# Substitutions in a minibinder against a bacterial ArsR/SmtB regulator

The starting design was a helical minibinder of 65 residues, modelled against a bacterial metalloregulator of the ArsR/SmtB transcription factor family. Every structure and outcome here was computed, with nothing measured experimentally.

Target sequence: MGNRDEIRQLPEGALGLVAEMFKALSEPMRLRLVQALMEGEKTVSELVEETGGLQANVSKHLGVLLDAGVVGRRKQGLHSYYRITDETVYELCDLVCGSVRERLSADLKGFSTTGTPRA

Starting binder sequence: MSKEEIRELLRVILQAMREEYRKAGNPVKEAEAAAIERRLNDPNISKQEIKDLFLEAWILEMESS

Folding the sequences together gives this model.
């Protein structure tokens, strides 16, 4: 479990890290990857299968998530396994994923057509 | 997470977004993030409204405009 720079309180030193993580989550494919990883750690092949993306594209987005600290990677044999970094990051991911899904479910046109204005 | 924890998390995110947009010379996005932050500071805001503001912030950060 990673304990670096958790978001349990609002220290000034964490602003850049929080911004980088939120920025990394602000892309549809990366949000789908994170949603899949909230189920547990997975390989690139498993993520490709679950998201329907191309392996190179999935790997690229995983790299962005890794660099931002949203996910961690461990190697075992010839495979890399990705997972959400720690509990604090998991809660951020869950909050973002939930907010997007709830509003899209309530208004199917609002998100899929470049943003119907919300009241 | 409690309502207040979620509110503070989003406040931190918005402040960081505003600083990034300011440094990038994007006053339109900076002003939009500031408007979201102003709504977030409403003392009567509900937990659901905070989640709605998370979505607005997510959309703002995702847009390249």
């Amino acid at each position: 479990m990673g304990n670096r720079d958790e978001i349990r309180q609002l220290p000034e030193g964490a602003l850049g890290l929080v911004a980088e993580m939120f920025k990394a989550l602000s892309e549809p494919m990366r949000l789908r990857l994170v949603q899949a990883l909230m189920e547990g750690e997975k390989t690139v092949s498993e993520l490709v299968e679950e998201t329907g993306g191309l392996q190179a594209n999935v790997s690229k987005h995983l790299g962005v998530l890794l660099d931002a600290g949203v996910v961690g990677r461990r190697k075992q044999g010839l495979h890399s396994y990705y997972r959400i970094t720690d509990e604090t990051v998991y809660e951020l991911c869950d909050l973002v994923c939930g907010s997007v899904r709830e509003r899209l479910s309530a208004d199917l046109k609002g998100f899929s057509t470049t943003g119907t204005p919300r009241a | 997470m409690s309502k207040e924890e979620i509110r503070e998390l989003l406040r931190v995110i918005l402040q960081a977004m505003r600083e990034e947009y300011r440094k990038a010379g994007n006053p339109v996005k900076e002003a939009e993030a500031a408007a979201i932050e102003r709504r977030l500071n409403d003392p009567n805001i509900s937990k659901q409204e905070i989640k709605d503001l998370f979505l607005e912030a997510w959309i703002l950060e995702m847009e390249s405009s």

The binder laid its first and third helices across a largely hydrophobic surface. On helix 1, Ile6 met target Leu95, Leu9 met target Ile7, and Val12, Ile13, Ala16 and Met17 covered target Leu15, Val18, Ala19 and Phe22. Binder Glu20 formed a salt bridge with target Lys23.

On helix 3, Phe54, Ala57, Trp58 and Glu61 surrounded target Phe22, while Lys51 and Asp52 paired with target Glu102 and Arg103, respectively. Each trial applied substitutions to the best binder so far, called the reference, and was judged against it.

## Trial 1: Ala57 to Met

Changing Ala57 to Met was predicted to be very damaging. The alanine had rested against target Phe22, and the variant could not be placed reliably. There was probably too little room beside the ring for a long side chain.

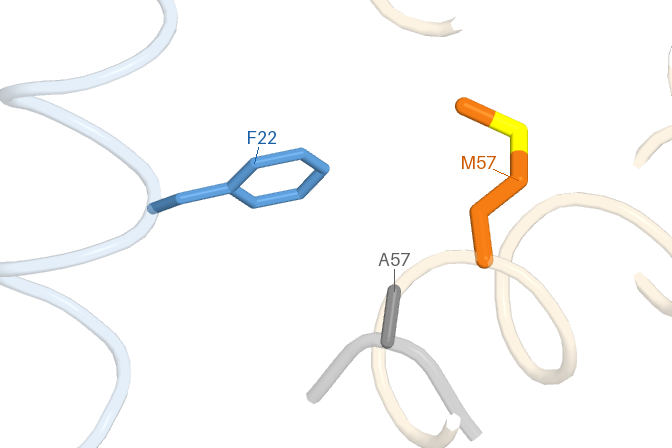
Ala57 to Met beside target Phe22, with the old side chain gray, the new one orange and the target blue. In every panel, a dashed line is a polar contact in that particular model; the text follows the consensus of the predictions, so the two can differ.

## Trial 2: Ile6 to Leu, Val12 to Gln, Trp58 to Phe

With Ile6 to Leu, Val12 to Gln and Trp58 to Phe, predicted binding was far weaker, and no dependable pose emerged. Ile6 had touched target Leu95, and Val12 target Leu15 and Val18. Trp58 had hydrogen-bonded to the backbone of target Leu25, which a phenyl ring cannot do. That loss, or a polar glutamine on a nonpolar patch, may have contributed.

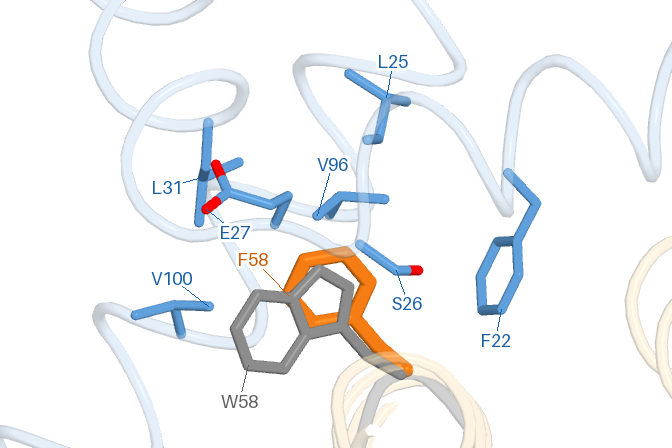
Trp58 to Phe among target Phe22, Leu25, Leu31 and Val100.

## Trial 3: Glu5 to Ile

Glu5 to Ile was predicted to be advantageous, and the variant became the reference. Neither side chain at this helix 1 position held a lasting contact with the target, so the contacts left the gain unexplained.

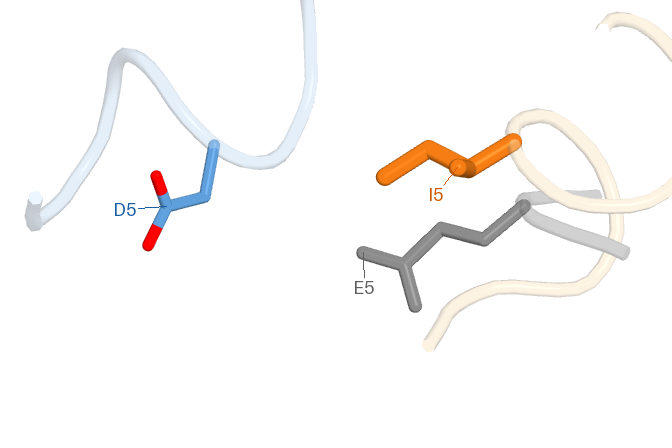
Glu5 to Ile, shown with target Asp5.

## Trial 4: Arg18 to Lys, Phe54 to Met

The modelled interface improved with Arg18 to Lys and Phe54 to Met, and both were carried forward. Binder position 18 stayed out of steady contact. On helix 3, Met54 retained the phenylalanine's contacts with target Phe22 and Leu95 and added Ser99. A flexible hydrophobic chain may have fitted better than a rigid ring, although neither substitution was tested alone.

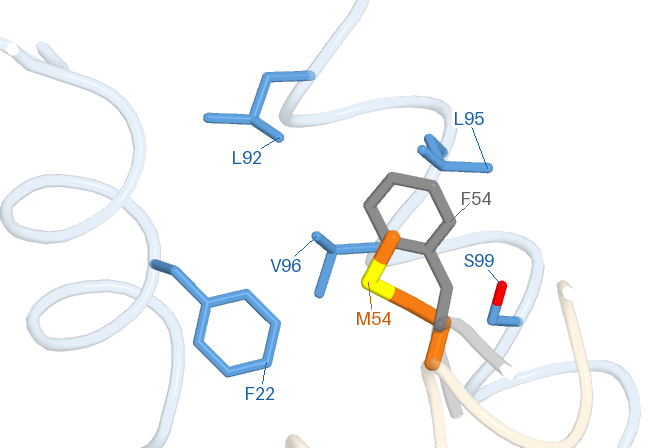
Phe54 to Met near target Phe22, Leu95 and Ser99.

## Trial 5: Ile13 to Asn, Leu55 to Ile, Glu61 to Lys

Together, Ile13 to Asn, Leu55 to Ile and Glu61 to Lys were predicted to be very harmful, leaving the binder's position uncertain. Ile13 had covered target Val18 and Phe22, Leu55 target Val100 and Arg103, and Glu61 target Phe22, Lys23 and Ser26. A buried amide, altered branching or a positive charge beside Lys23 could each have been responsible.

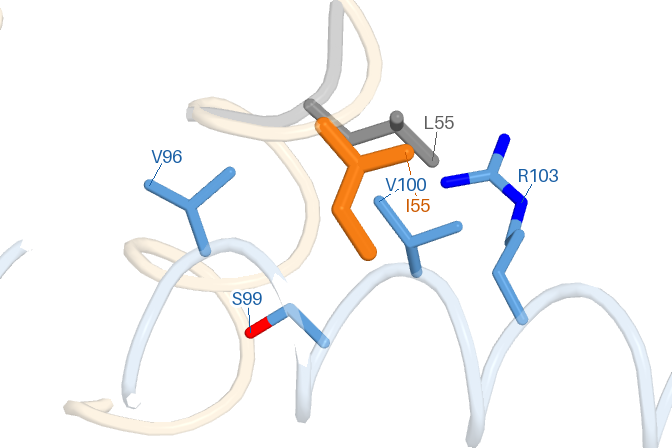
Leu55 to Ile beside target Ser99, Val100 and Arg103.

## Trial 6: Ser2 to Ala, Leu9 to Lys, Val12 to Ala

Predicted binding was much weaker after Ser2 to Ala, Leu9 to Lys and Val12 to Ala, with no trustworthy placement. In the reference, loop residue Ser2 had no regular partner, Leu9 lay against target Val18, and Val12 against Leu15 and Val18. Adding charge and removing bulk plausibly spoiled this hydrophobic patch.

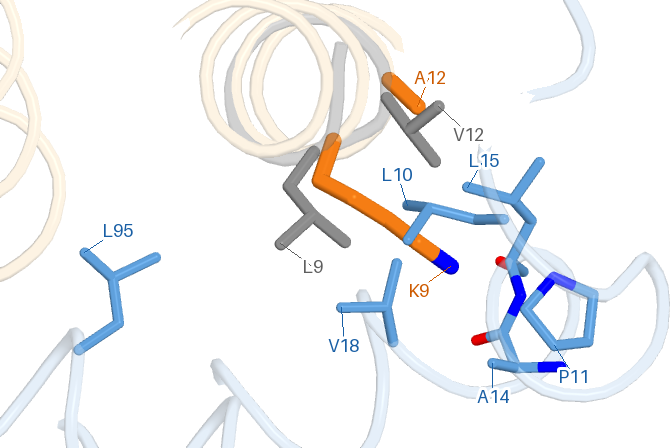
Leu9 to Lys and Val12 to Ala, overlaid on the reference pose near target Leu10, Leu15 and Val18.

## Trial 7: Leu9 to Val, Trp58 to Phe

The modelled interface deteriorated sharply with Leu9 to Val and Trp58 to Phe. Val9 only grazed target Leu10, Val18 and Leu92. Phe58 kept much of the tryptophan's packing and reached target Val96, but lost Glu27, Pro28 and the hydrogen bond to Leu25.

Binder Met54, Ala57 and Glu61 also lost touch with target Ser99, Phe22 and Lys23, respectively. Helix 3 seemed less well seated without the indole, though the shorter residue at position 9 may have shared the blame.

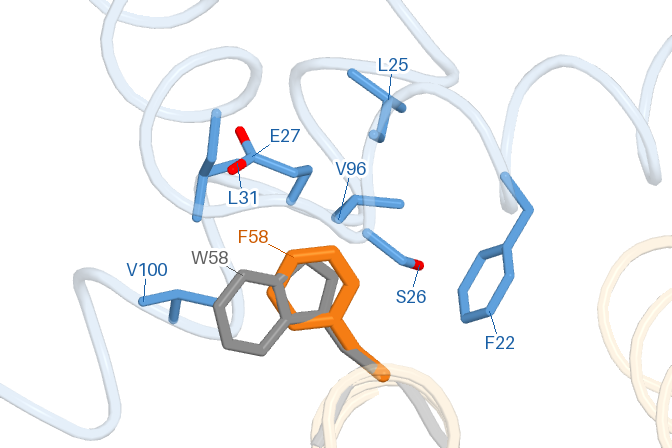
Trp58 to Phe with target Phe22, Leu25, Glu27 and Val96.

## Trial 8: Val12 to Trp

Val12 to Trp was predicted to be highly damaging. The valine had sat against target Leu15 and Val18, whereas the variant had no convincing pose. The large indole, though hydrophobic, probably crowded the facing target helix.

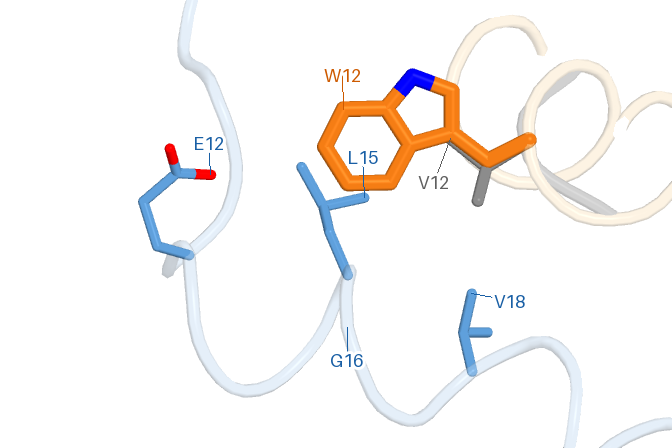
Val12 to Trp, overlaid on the reference pose by target Glu12, Leu15, Gly16 and Val18.

## Trial 9: Ile5 to Glu, Glu61 to Met

Combining Ile5 to Glu with Glu61 to Met made predicted binding far weaker and the placement unreliable. The first substitution undid the favorable change of trial 3. The second removed a negative charge beside target Lys23 and Ser26. Either could have mattered.

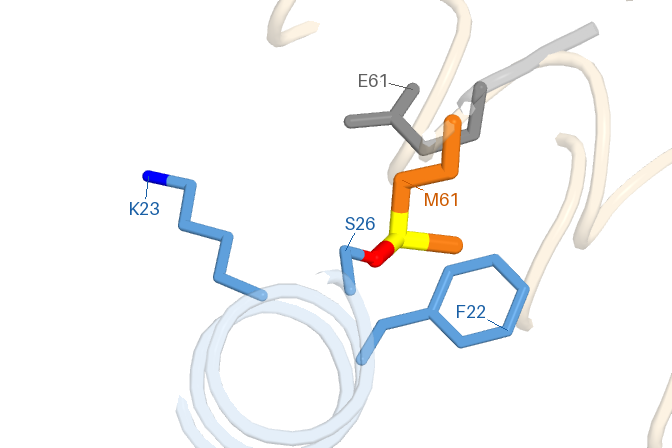
Glu61 to Met beside target Phe22, Lys23 and Ser26.

## Trial 10: Asp52 to Ala

Asp52 to Ala was predicted to be very harmful, and no well-defined complex resulted. This helix 3 aspartate had paired with target Arg103 in the starting design but had no persistent target contact in the reference. The contacts therefore did not explain the loss.

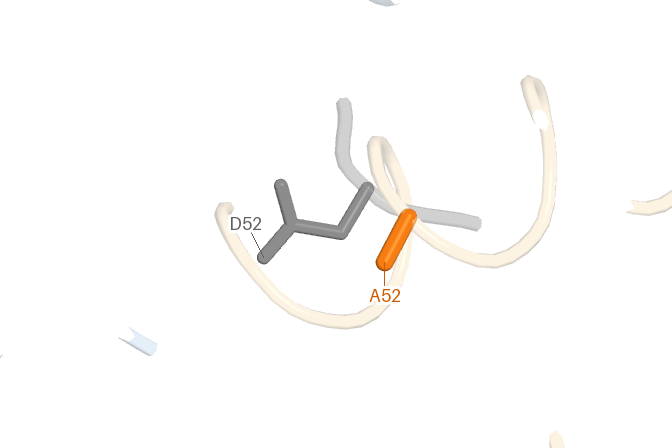
Asp52 to Ala, with no target residue near enough to be drawn.

## Trial 11: Ile6 to Leu, Gln48 to Arg

With Ile6 to Leu and Gln48 to Arg, the modelled interface deteriorated greatly. Leu6 still met target Leu95. On helix 3, Gln48 had hydrogen-bonded to target Glu102, but the arginine found no stable partner despite its complementary charge. The missing bond was a plausible cause, though the changed shape at position 6 could not be excluded.

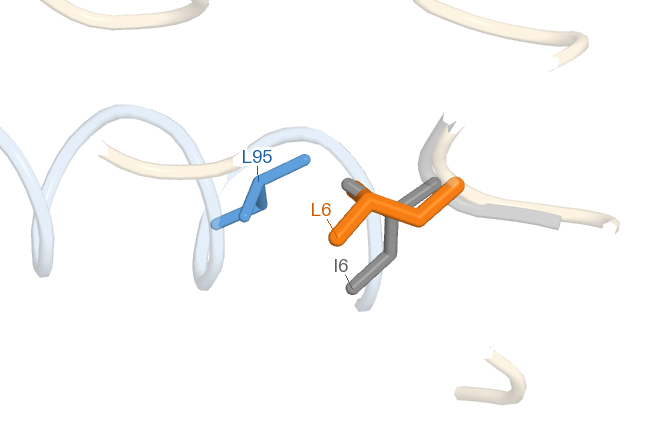
Ile6 to Leu next to target Leu95.

## Trial 12: Glu4 to Lys, Ile13 to Val, Gln48 to Phe

Glu4 to Lys, Ile13 to Val and Gln48 to Phe were jointly predicted to be severely damaging, and the pose became uncertain. Glu4 had not steadily engaged the target. Valine offered less bulk toward target Val18 and Phe22, and phenylalanine could not reproduce the hydrogen bond to target Glu102, making these the likelier causes.

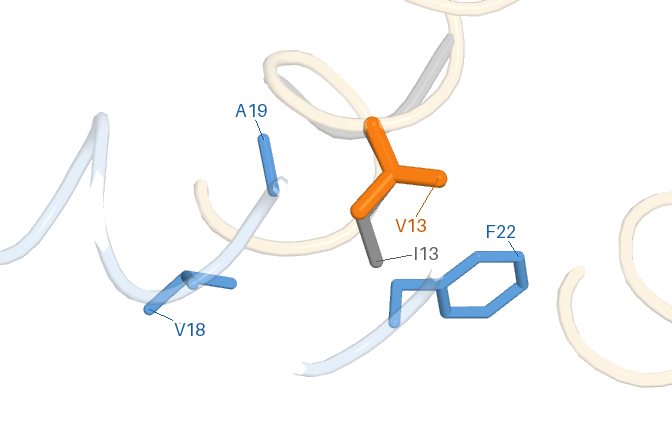
Ile13 to Val facing target Val18, Ala19 and Phe22.

## Trial 13: Ile6 to Leu, Glu20 to Gln

Predicted binding was much weaker with Ile6 to Leu and Glu20 to Gln, and the binder lacked a credible placement. Neutral glutamine could not preserve the salt bridge to target Lys23. That may have been costly, but the side chain against target Leu95 changed too.

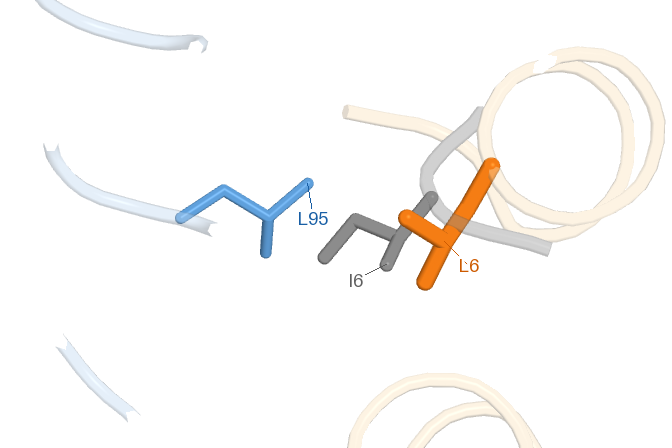
Ile6 to Leu, shown with target Leu95.

## Trial 14: Leu9 to Tyr

Leu9 to Tyr was predicted to be tolerated, with no real gain, so the reference stood. Tyrosine kept the contact with target Val18, and a backbone hydrogen bond appeared between binder Lys51 and target Ser99. Binder Val12, Met54 and Trp58 lost contact with target Val18, Ser99 and Glu27, respectively. These shifts may have offset one another.

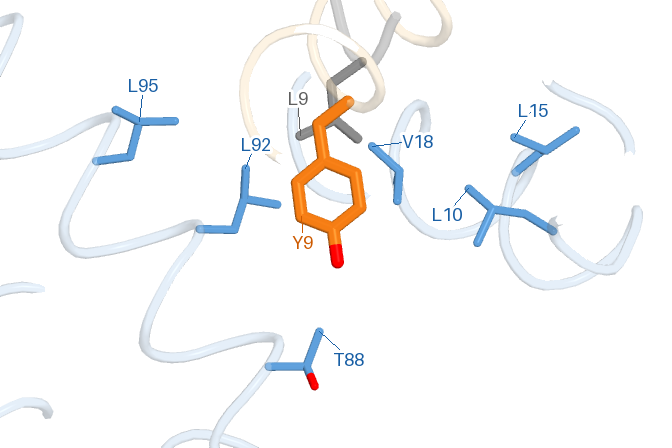
Leu9 to Tyr among target Leu10, Val18, Leu92 and Leu95.

## Trial 15: Ile5 to Glu, Ile6 to Leu, Glu61 to Met

The combination of Ile5 to Glu, Ile6 to Leu and Glu61 to Met was predicted to be very harmful and gave no reliable pose. It repeated trial 9 with an added change beside target Leu95, which brought no rescue.

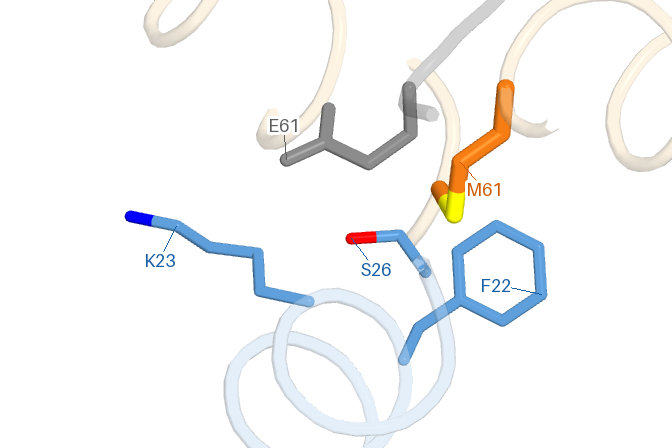
Glu61 to Met near target Phe22, Lys23 and Ser26.

## Trial 16: Glu61 to Arg

Glu61 to Arg alone made predicted binding far weaker. The glutamate had lain against target Phe22, Lys23 and Ser26, and the variant could not be positioned with confidence. Since the lysine and methionine variants also fared poorly, albeit with other substitutions, a preference for negative charge near Lys23 was a reasonable inference.

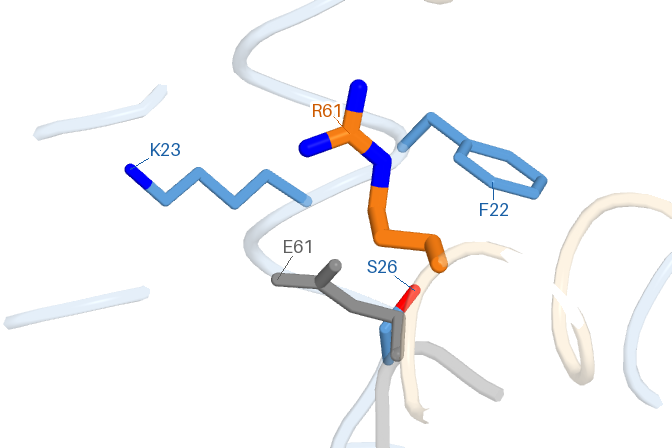
Glu61 to Arg beside target Phe22, Lys23 and Ser26.

## Trial 17: Glu8 to Gln, Asp52 to Ala, Leu55 to Ser

The modelled interface improved with Glu8 to Gln, Asp52 to Ala and Leu55 to Ser, and all three entered the reference. Gln8 newly brushed target Leu15, while position 52 remained without a steady partner. Ser55 kept the leucine's contact with target Arg103 but exchanged Val100 for Ser99, and binder Ile59 now reached Arg103.

The small, polar serine may have let helix 3 settle against this polar edge, but no variant isolated it. Asp52 to Ala had been very harmful alone in the predictions, so its effect appeared to depend on the accompanying changes.

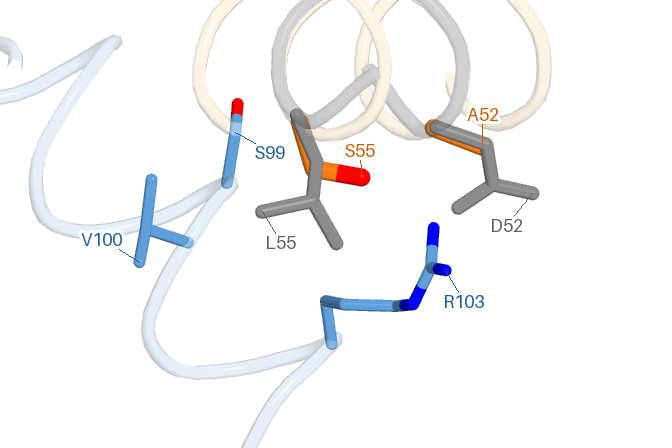
Leu55 to Ser and Asp52 to Ala with target Ser99, Val100 and Arg103.

## Trial 18: Leu9 to Met

Leu9 to Met was predicted to be harmless but no better, and leucine was retained. Methionine kept the contact with target Val18 and extended to Leu10 and Leu92, so broader contact did not by itself improve the design.

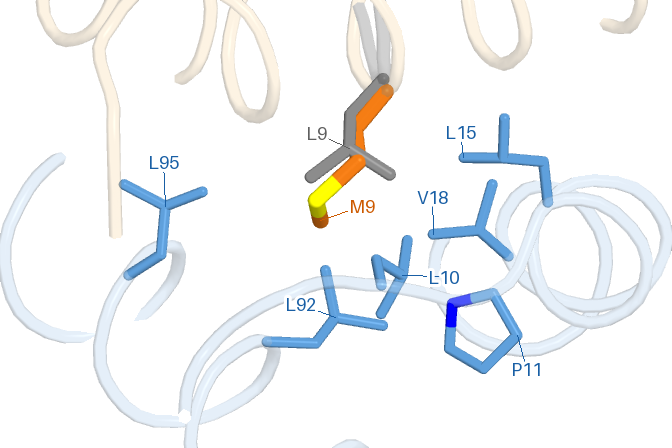
Leu9 to Met among target Leu10, Val18 and Leu92.

## The final design and what the target wants

The best design came from trial 17, and its predicted binding was far stronger than at the start, with a confidently modelled interface. It carried Glu5 to Ile, Glu8 to Gln, Arg18 to Lys, Asp52 to Ala, Phe54 to Met and Leu55 to Ser.

Final binder sequence: MSKEIIRQLLRVILQAMKEEYRKAGNPVKEAEAAAIERRLNDPNISKQEIKALMSEAWILEMESS

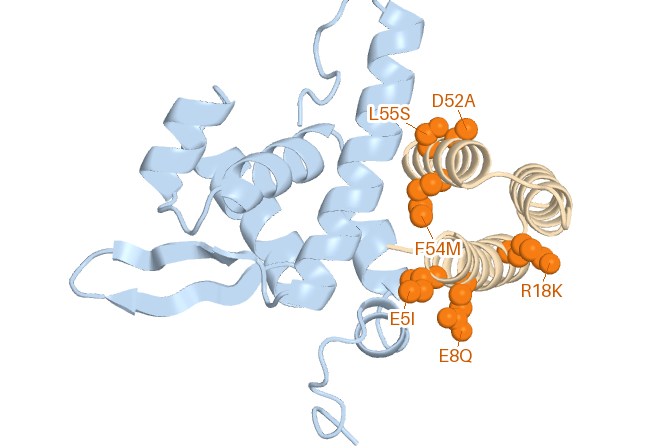
The final complex, with the target pale blue, the binder pale orange and side chains that differ from the start as orange spheres.

The predictions favored a close hydrophobic fit around target Phe22, supplied by binder Ile13, Met54, a small Ala57 and Trp58, which also hydrogen-bonded to the backbone of target Leu25. Binder Ile6 and Leu9 extended the nonpolar cover to target Leu95 and Val18. Position 9 accepted leucine, methionine or tyrosine, and position 5 preferred isoleucine to glutamate without any steady contact.

Around that core, the favored design placed acidic Glu20 and Glu61 by target Lys23, basic Lys51 by target Glu102, and small Ser55 with nonpolar Ile59 against target Arg103.

The clearest things to avoid were bulky residues at binder positions 12 and 57, arginine at 61, and Asp52 to Ala on its own. On evidence from combined substitutions only, the predictions also disfavored shrinking Trp58 or Ile13, putting polar residues at 12 or 13, using lysine or valine at 9, and replacing Ile6, Glu20 or Gln48.